# Mutations in an antibody Fv against an XRE-family regulator

The surface covered by the binder was a patchwork of helix, strand and loop, mixing charged side chains with methionine and tryptophan. It belonged to an XRE-family DNA-binding transcriptional regulator from Paenibacillaceae. All structures and effects on binding were computed, not measured.

Target sequence: MLIWMLRSLMADRGIWSGAELARLLEERAGYRLSAPSISALLTQQPRQMKADTLDALCTALDCTPGELWRHTPRGQAEGA

Starting Fv: VH: QVQLQQSDAELVKPGASVKISCKASGYRYTFIIMHWVKQKPEQGLEWIGYINIGNGDPKYNEKFKGKATLTADKSSSTAYMQLNSLTSEDSAVYFCKMGSSPYWGQGTTLTVSS VL: DIVMTQSQKFMSTSLGNRVSVTCKASQNIGNGVAWFQQKPGQSPKTLIYSAFVLYSGVPDRFTGSGSGTDFTLTINNVQSEDLAEYFCQQFLKPPLTFGGGTKLEIK

Here is the predicted structure of the unmutated complex.
Amino acid sequence: MLIWMLRSLMADRGIWSGAELARLLEERAGYRLSAPSISALLTQQPRQMKADTLDALCTALDCTPGELWRHTPRGQAEGA
Amino acid sequence: QVQLQQSDAELVKPGASVKISCKASGYRYTFIIMHWVKQKPEQGLEWIGYINIGNGDPKYNEKFKGKATLTADKSSSTAYMQLNSLTSEDSAVYFCKMGSSPYWGQGTTLTVSS
Amino acid sequence: DIVMTQSQKFMSTSLGNRVSVTCKASQNIGNGVAWFQQKPGQSPKTLIYSAFVLYSGVPDRFTGSGSGTDFTLTINNVQSEDLAEYFCQQFLKPPLTFGGGTKLEIK
């Protein structure tokens, strides 16, 4: 099971808004996302994403892909 | 592993000021946000604000503006909270806490007594 | 400001039982909630963040659930060391706010 950790990583870094995230993506990764795309990332778990978007988010937030998408093995979450 | 060590308990008189410290060690992140939290038994937990240790920028709960002043020393990885014009309402345990992660300081008990 | 409400201040249970602590946010906060345990004279200890995610070293008899405005911390097979006060906190936006706490006792 994959858990989307974006808001937790943002909060841990003092980042509280989509506008702040958009600025970090541009400043640190040279990457632009539309306001609707930012809003979708903040409000729901993506079903898919481009590798470039994942790379840009990890660069902007100084994190690994595994920190952004936390994997929990099935046996830990529900038993058998 | 992250450790947060707070300064010792304080017993002070009304009208005084006090400065509580929180030294961080064992962290690996370039972003260090240190939160301060007040706890009184009948009032529960209150968020005071945070400080970015890296750049010294604070953010305050409006309720604590003028009461608390948050500062940091990047070279020693230490956050400070100064509490001014102390009254009995300031008697509490004060915790530092790193970001949204699980790391809490041990607490500093402040007693304001005449 | 986002108000976090824990409607029960006290709960009693017996060893081995299941108990649920509830928390309600005054507005939709998605999964932006954390749960803390505090024993007397100790610092809070984080159990759960992002509504469901157990912090490393937390027993798996603790589970989190809910989203939006209604959140639950469930303790299965209550042990004697679970006697504590439990707080929720929202971390969606400043000012960060806590629930009033729920004290758990064993009869």
């Amino acid at each position: 099971m994959l858990i989307w950790m974006l808001r937790s990583l943002m909060a841990d870094r003092g980042i509280w808004s989509g506008a702040e995230l958009a600025r970090l993506l541009e400043e640190r990764a040279g990457y632009r996302l539309s306001a609707p795309s930012i809003s979708a990332l903040l409000t729901q778990q993506p079903r898919q994403m481009k590798a470039d978007t994942l790379d840009a988010l990890c660069t902007a937030l100084d994190c690994t892909p595994g920190e952004l998408w936390r994997h929990t093995p099935r046996g830990q979450a529900e038993g058998a | 592993q992250v450790q947060l060590q707070q300064s010792d308990a304080e017993l002070v008189k009304p009208g005084a000021s006090v400065k509580i410290s929180c030294k961080a060690s064992g962290y690996r992140y370039t972003f260090i946000i240190m939160h301060w939290v007040k706890q009184k038994p009948e009032q529960g937990l209150e968020w005071i604000g945070y400080i970015n240790i890296g750049n010294g920028d604070p953010k305050y709960n409006e309720k604590f503006k003028g009461k608390a002043t948050l500062t940091a020393d990047k070279s020693s990885s230490t956050a400070y909270m100064q509490l001014n014009s102390l009254t009995s309402e300031d008697s509490a345990v004060y915790f530092c806490k790193m970001g949204s992660s699980p790391y809490w300081g041990q607490g500093t008990t402040l007693t304001v007594s005449s | 400001d986002i108000v976090m409400t824990q409607s029960q201040k006290f709960m009693s249970t017996s060893l081995g039982n299941r108990v649920s602590v509830t928390c309600k946010a005054s507005q939709n906060i998605g999964n932006g909630v954390a749960w803390f345990q505090q024993k007397p004279g100790q610092s809070p200890k984080t159990l759960i963040y992002s509504a469901f995610v157990l912090y490393s070293g937390v027993p798996d008899r603790f589970t989190g659930s809910g989203s939006g405005t209604d959140f639950t911390l469930t303790i299965n097979n209550v042990q004697s060391e679970d006697l504590a006060e439990y707080f929720c906190q929202q971390f969606l936006k400043p000012p960060l706010t806590f629930g009033g706490g729920t004290k758990l006792e064993i009869k």

Binder residues carry the prefix H: (heavy) or L: (light), and target residues carry none. Numbering is sequential along each chain. The parent sequence is the best design at each stage.

## H:I33L

In the H:I33L variant, the predicted bond with the target was stronger than in the starting sequence. In CDR-H1, isoleucine had rested against R13 and G14, whereas leucine lay against D12. Moving the branch farther from the backbone perhaps improved the fit, although H:F31 lost R28 and L:V53 lost R70. This variant became the parent sequence.

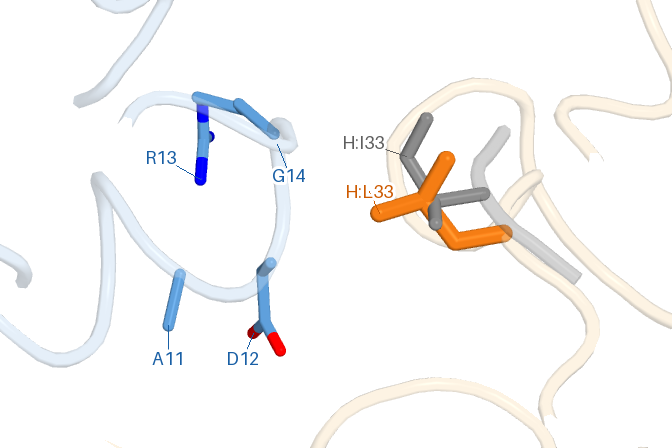
H:I33L beside D12, R13 and G14, with the old side chain gray, the new one orange and target residues blue. Here and below, any dashes link polar atoms that lie close in one sampled model; the text follows the consensus of the predictions, so the two can differ.

## H:F31Y, L:S50N and L:F91L

With H:F31Y, L:S50N and L:F91L installed, the Fv was predicted to be a roughly equivalent binder. The CDR-H1 tyrosine gained a hydrogen bond to R13, and the CDR-L2 asparagine kept serine's contact with M5. The CDR-L3 leucine gave up packing against S8, and L:N31 lost its hydrogen bond to the W4 backbone. Gains and losses may have cancelled, and the parent sequence was retained.

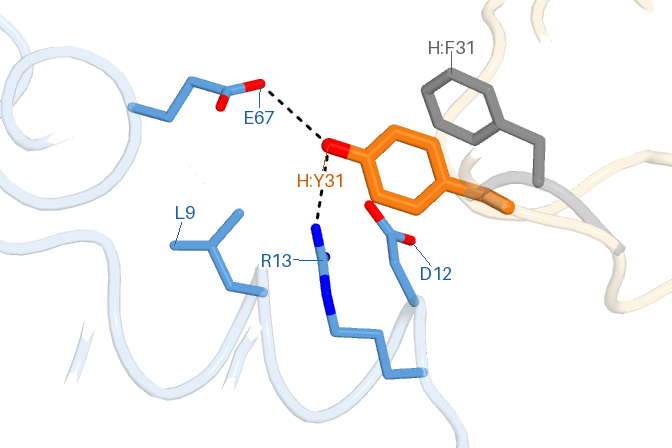
H:F31Y near D12 and R13.

## H:Y50L

Modelled binding after H:Y50L deteriorated. This CDR-H2 tyrosine had both packed against W16 and hydrogen-bonded to it. Leucine, lacking the ring and hydroxyl, only grazed W16, which probably explained the decline. The mutation was discarded.

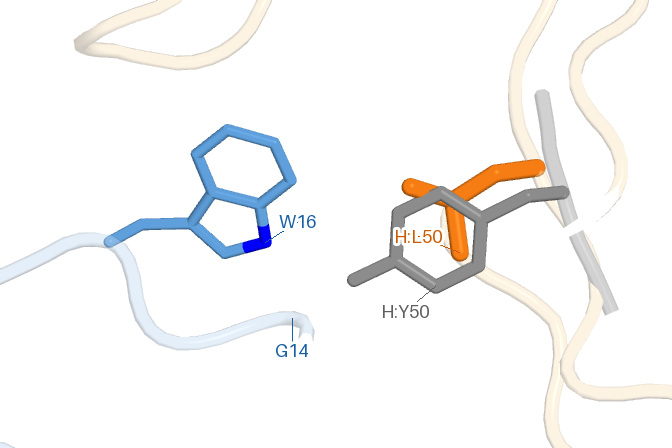
H:Y50L beside G14 and W16.

## L:Y49F, L:S50Q, L:L54D and L:P94A

With L:Y49F, L:S50Q, L:L54D and L:P94A in place, the target was predicted to be engaged far worse than by the parent sequence. The framework phenylalanine and CDR-L2 glutamine lay against M5 and S8, glutamine adding hydrogen bonds, while L:D54 remained marginal. In CDR-L3, however, alanine lost proline's contact with W16. The pose shifted, bringing CDR-H1 to E67 and breaking hydrogen bonds to W4 and R7. None was kept.

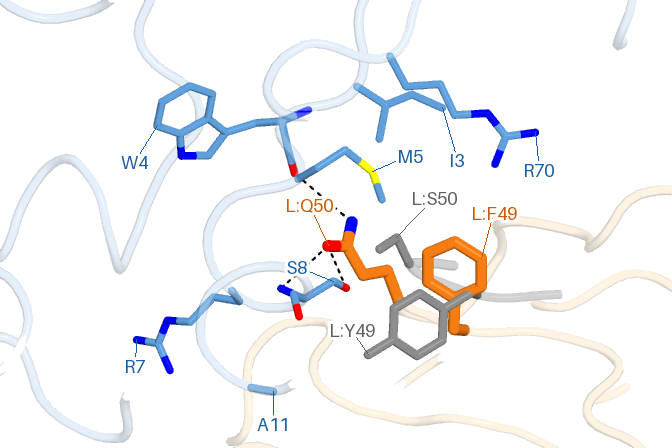
L:S50Q and L:Y49F near W4, M5 and S8.

## L:F52I, L:F91W, L:L92P and L:L96Y

Under L:F52I, L:F91W, L:L92P and L:L96Y, predicted affinity fell sharply. The original residues, in CDR-L2 and CDR-L3, had touched I3, S8, R7 and W16, respectively. Proline lacks a backbone NH and might have disrupted the hydrogen bond from L:L92 to R7, but no reliable complex emerged to test this. The set was rejected.

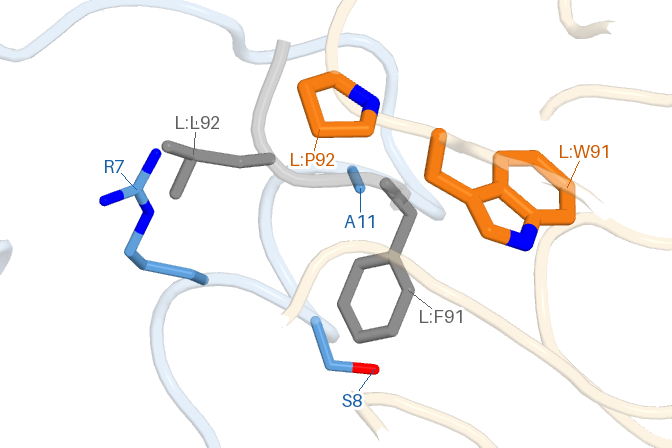
L:F91W and L:L92P near R7, S8 and A11.

## H:Y50W and H:K59M

In the variant with H:Y50W and H:K59M, the computed bond was much weaker than in the parent sequence. Both original CDR-H2 residues had lain against W16. The larger indole may have crowded that site, but the variant could not be placed with confidence, and both mutations were dropped.

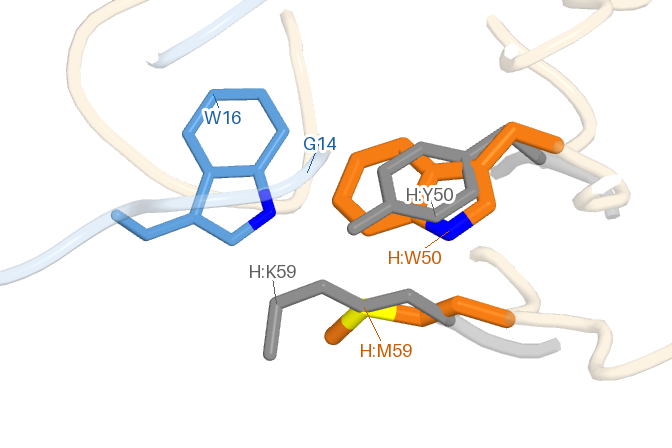
H:Y50W and H:K59M near G14 and W16.

## H:L33R, H:S100I, L:N31E and L:F91W

With H:L33R, H:S100I, L:N31E and L:F91W installed, the Fv was expected to be a greatly inferior binder. The heavy-chain positions had contacted D12, and the light-chain positions W4 and S8. Every replacement was larger, so crowding was plausible, but the binding mode was unresolved. The parent sequence stood.

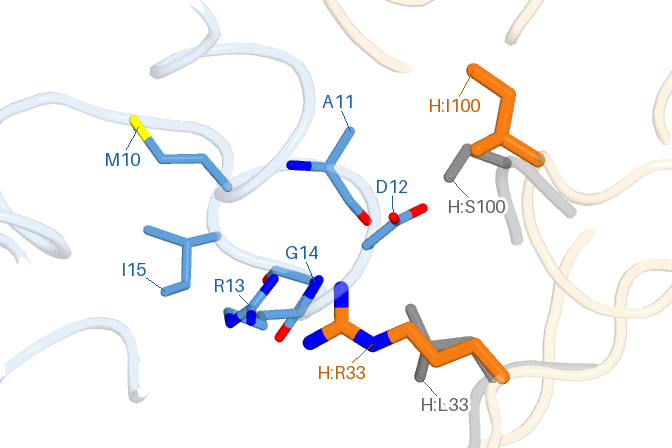
H:L33R and H:S100I near D12 and R13, with the variant laid onto the earlier design's pose.

## H:I32P, H:S100A and L:S50H

Predicted binding after H:I32P, H:S100A and L:S50H improved. In CDR-L2, histidine preserved the M5 contact and added a hydrogen bond to S8, as suits a ring with polar nitrogens. The CDR-H3 alanine traded serine's side-chain hydrogen bond to D12 for packing, while keeping the backbone bond. The CDR-H1 proline, like isoleucine, made no lasting contact. Elsewhere, H:T30 gained D62, L:V53 regained R70 and L:N31 lost W4. All three mutations were carried forward, their separate contributions unknown.

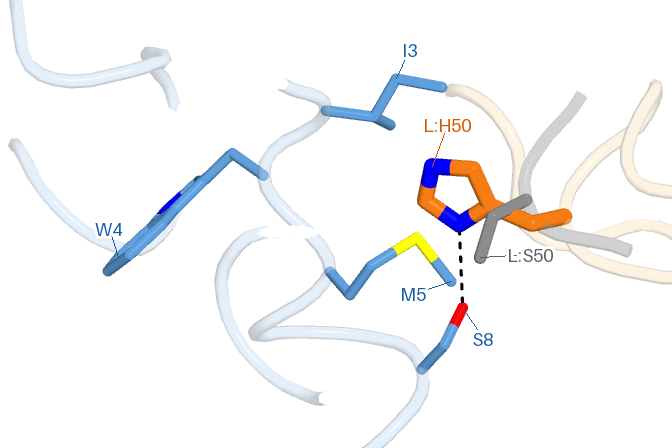
L:S50H near W4, M5 and S8.

## H:S101K, L:F91K and L:P94F

With H:S101K, L:F91K and L:P94F in place, the target was predicted to be engaged much worse than by the parent sequence. H:S101 had made no stable contact, but L:F91 had covered S8 and A11, and L:P94 had met W16. A charge at the former site or bulk at the latter may have been unsuitable, although no dependable pose was obtained. All were discarded.

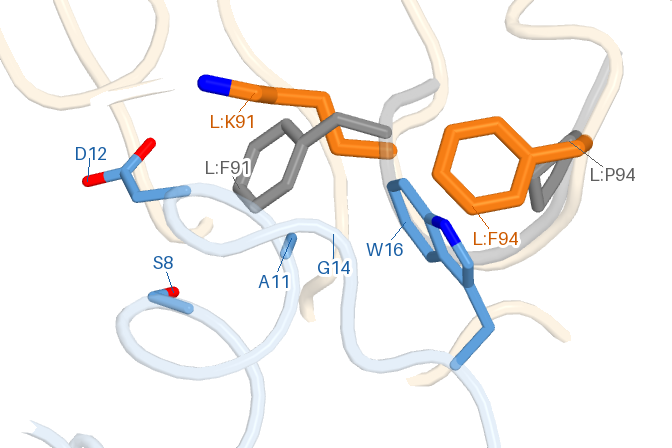
L:F91K and L:P94F near S8, A11 and W16, with the variant laid onto the earlier design's pose.

## H:Y50R and L:Y49E

Under H:Y50R and L:Y49E, computed affinity dropped steeply. Charged residues replaced tyrosines that had packed against W16 and M5, plausibly a poor match for these largely nonpolar partners. The new contacts could not be established, and neither mutation was retained.

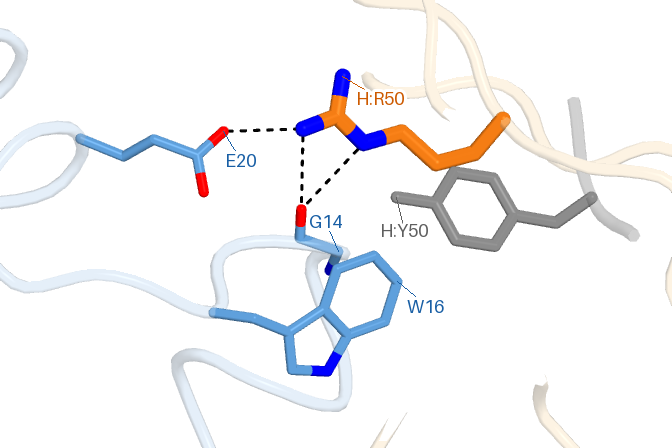
H:Y50R near G14, W16 and E20.

## H:F31Q and H:L33R

In the variant with H:F31Q and H:L33R, the predicted bond was far weaker than in the parent sequence. Phenylalanine had lain against R13, L61 and D62, and leucine against D12 and R13. Arginine might have paired with D12, but could also have been repelled by R13. No credible pose emerged, and the pair was rejected.

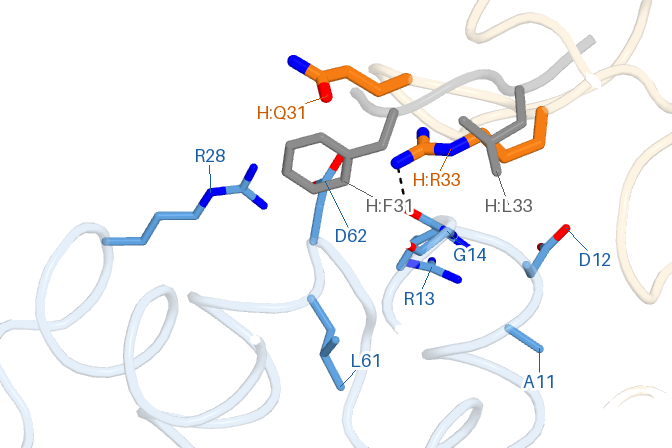
H:L33R and H:F31Q near D12, R13 and D62.

## L:P94A

With L:P94A installed alone, the Fv was predicted to be a far inferior binder. Proline had packed against W16, which alanine scarcely reached. The proline ring probably supplied both a surface for the indole and rigidity for CDR-L3, so this mutation may also have contributed to the earlier loss in the variant containing it. Proline was retained.

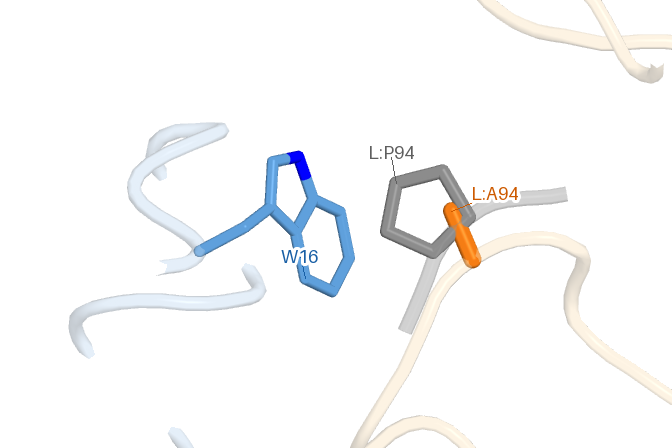
L:P94A beside W16.

## L:G30L and L:F91Y

Modelled binding after L:G30L and L:F91Y improved. Tyrosine kept the ring against S8 and A11 and added a hydrogen bond to S8. The CDR-L1 leucine brushed R7, L42 and T43, where glycine had made no lasting contact. The hydroxyl offered a plausible explanation, though it was not tested alone. Both mutations entered the parent sequence.

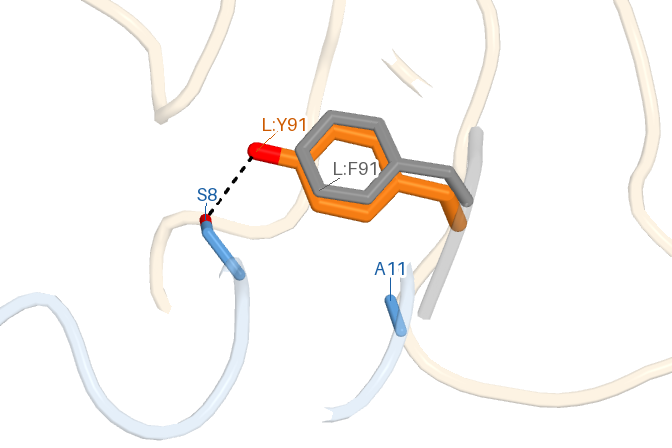
L:F91Y beside S8 and A11.

## L:L54A

With L:L54A in place, the target was predicted to be engaged about as well as by the parent sequence. The CDR-L2 leucine had no stable contact and alanine only skimmed R70, suggesting a peripheral position. The parent sequence was unchanged.

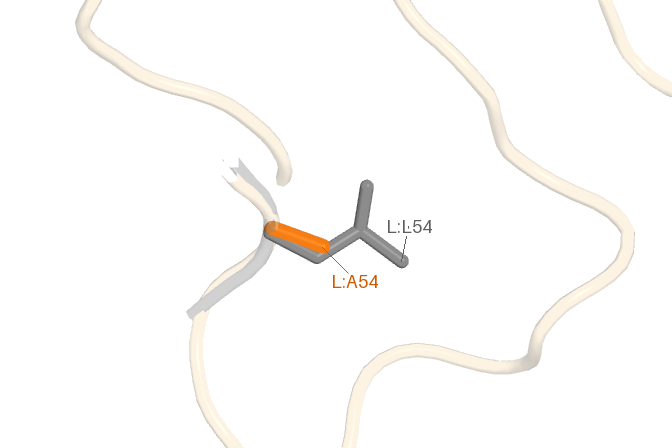
L:L54A, with no target residue close enough to be drawn.

## H:F31I, L:G32L, L:F52V and L:V53I

Under H:F31I, L:G32L, L:F52V and L:V53I, predicted affinity rose. The CDR-L1 leucine reached R7, which glycine had not, while L:L92 lost its packing there. In CDR-L2, valine withdrew from I3, but the longer L:I53 extended its contact from R70 to I3 and M5. H:I31 gave up only glancing contacts, and H:L33 gained packing against D12. Better nonpolar coverage may have accounted for the gain, and all four mutations were kept.

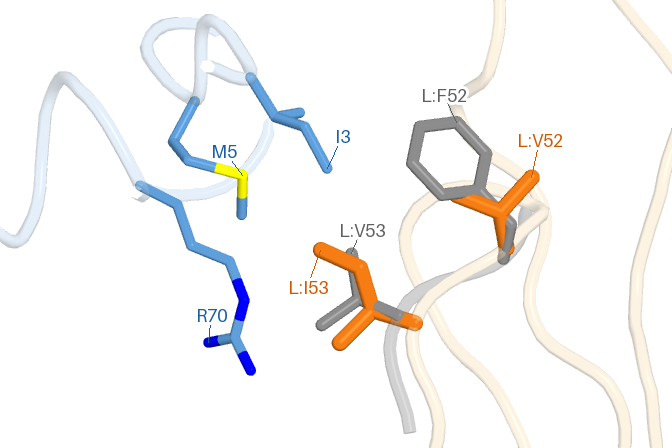
L:V53I and L:F52V near I3, M5 and R70.

## The final design and the preferences of the target

This last variant was the best overall, with a confidently modelled interface and far better predicted binding than the starting Fv.

Final Fv: VH: QVQLQQSDAELVKPGASVKISCKASGYRYTIPLMHWVKQKPEQGLEWIGYINIGNGDPKYNEKFKGKATLTADKSSSTAYMQLNSLTSEDSAVYFCKMGASPYWGQGTTLTVSS VL: DIVMTQSQKFMSTSLGNRVSVTCKASQNILNLVAWFQQKPGQSPKTLIYHAVILYSGVPDRFTGSGSGTDFTLTINNVQSEDLAEYFCQQYLKPPLTFGGGTKLEIK

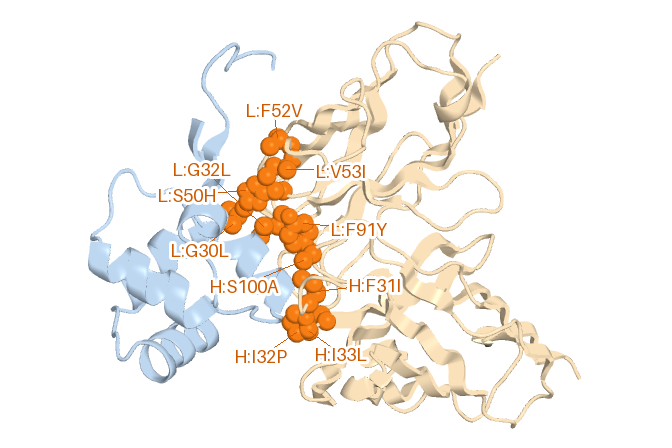
The final complex, with the target pale blue, the binder pale orange and side chains differing from the start as orange spheres.

The predictions favored enclosing W16 with H:Y50, H:K59, L:P94 and L:L96, and single mutations supported the tyrosine and proline directly. Near D12 and R13, they favored leucine over isoleucine at H:33 and accepted a small residue, H:A100, in CDR-H3. On evidence from combined mutations, they favored hydrogen-bonding rings around S8 (L:H50 and L:Y91) and aliphatic side chains against R7 (L:L32) and the I3, M5 and R70 patch (L:I53).

The predictions most clearly disfavored trimming H:Y50 or L:P94. Arginine at H:33 or H:50, glutamate at L:49, lysine at L:91 and tryptophan at H:50 or L:91 appeared only in variants with much poorer predicted binding, though always alongside other mutations.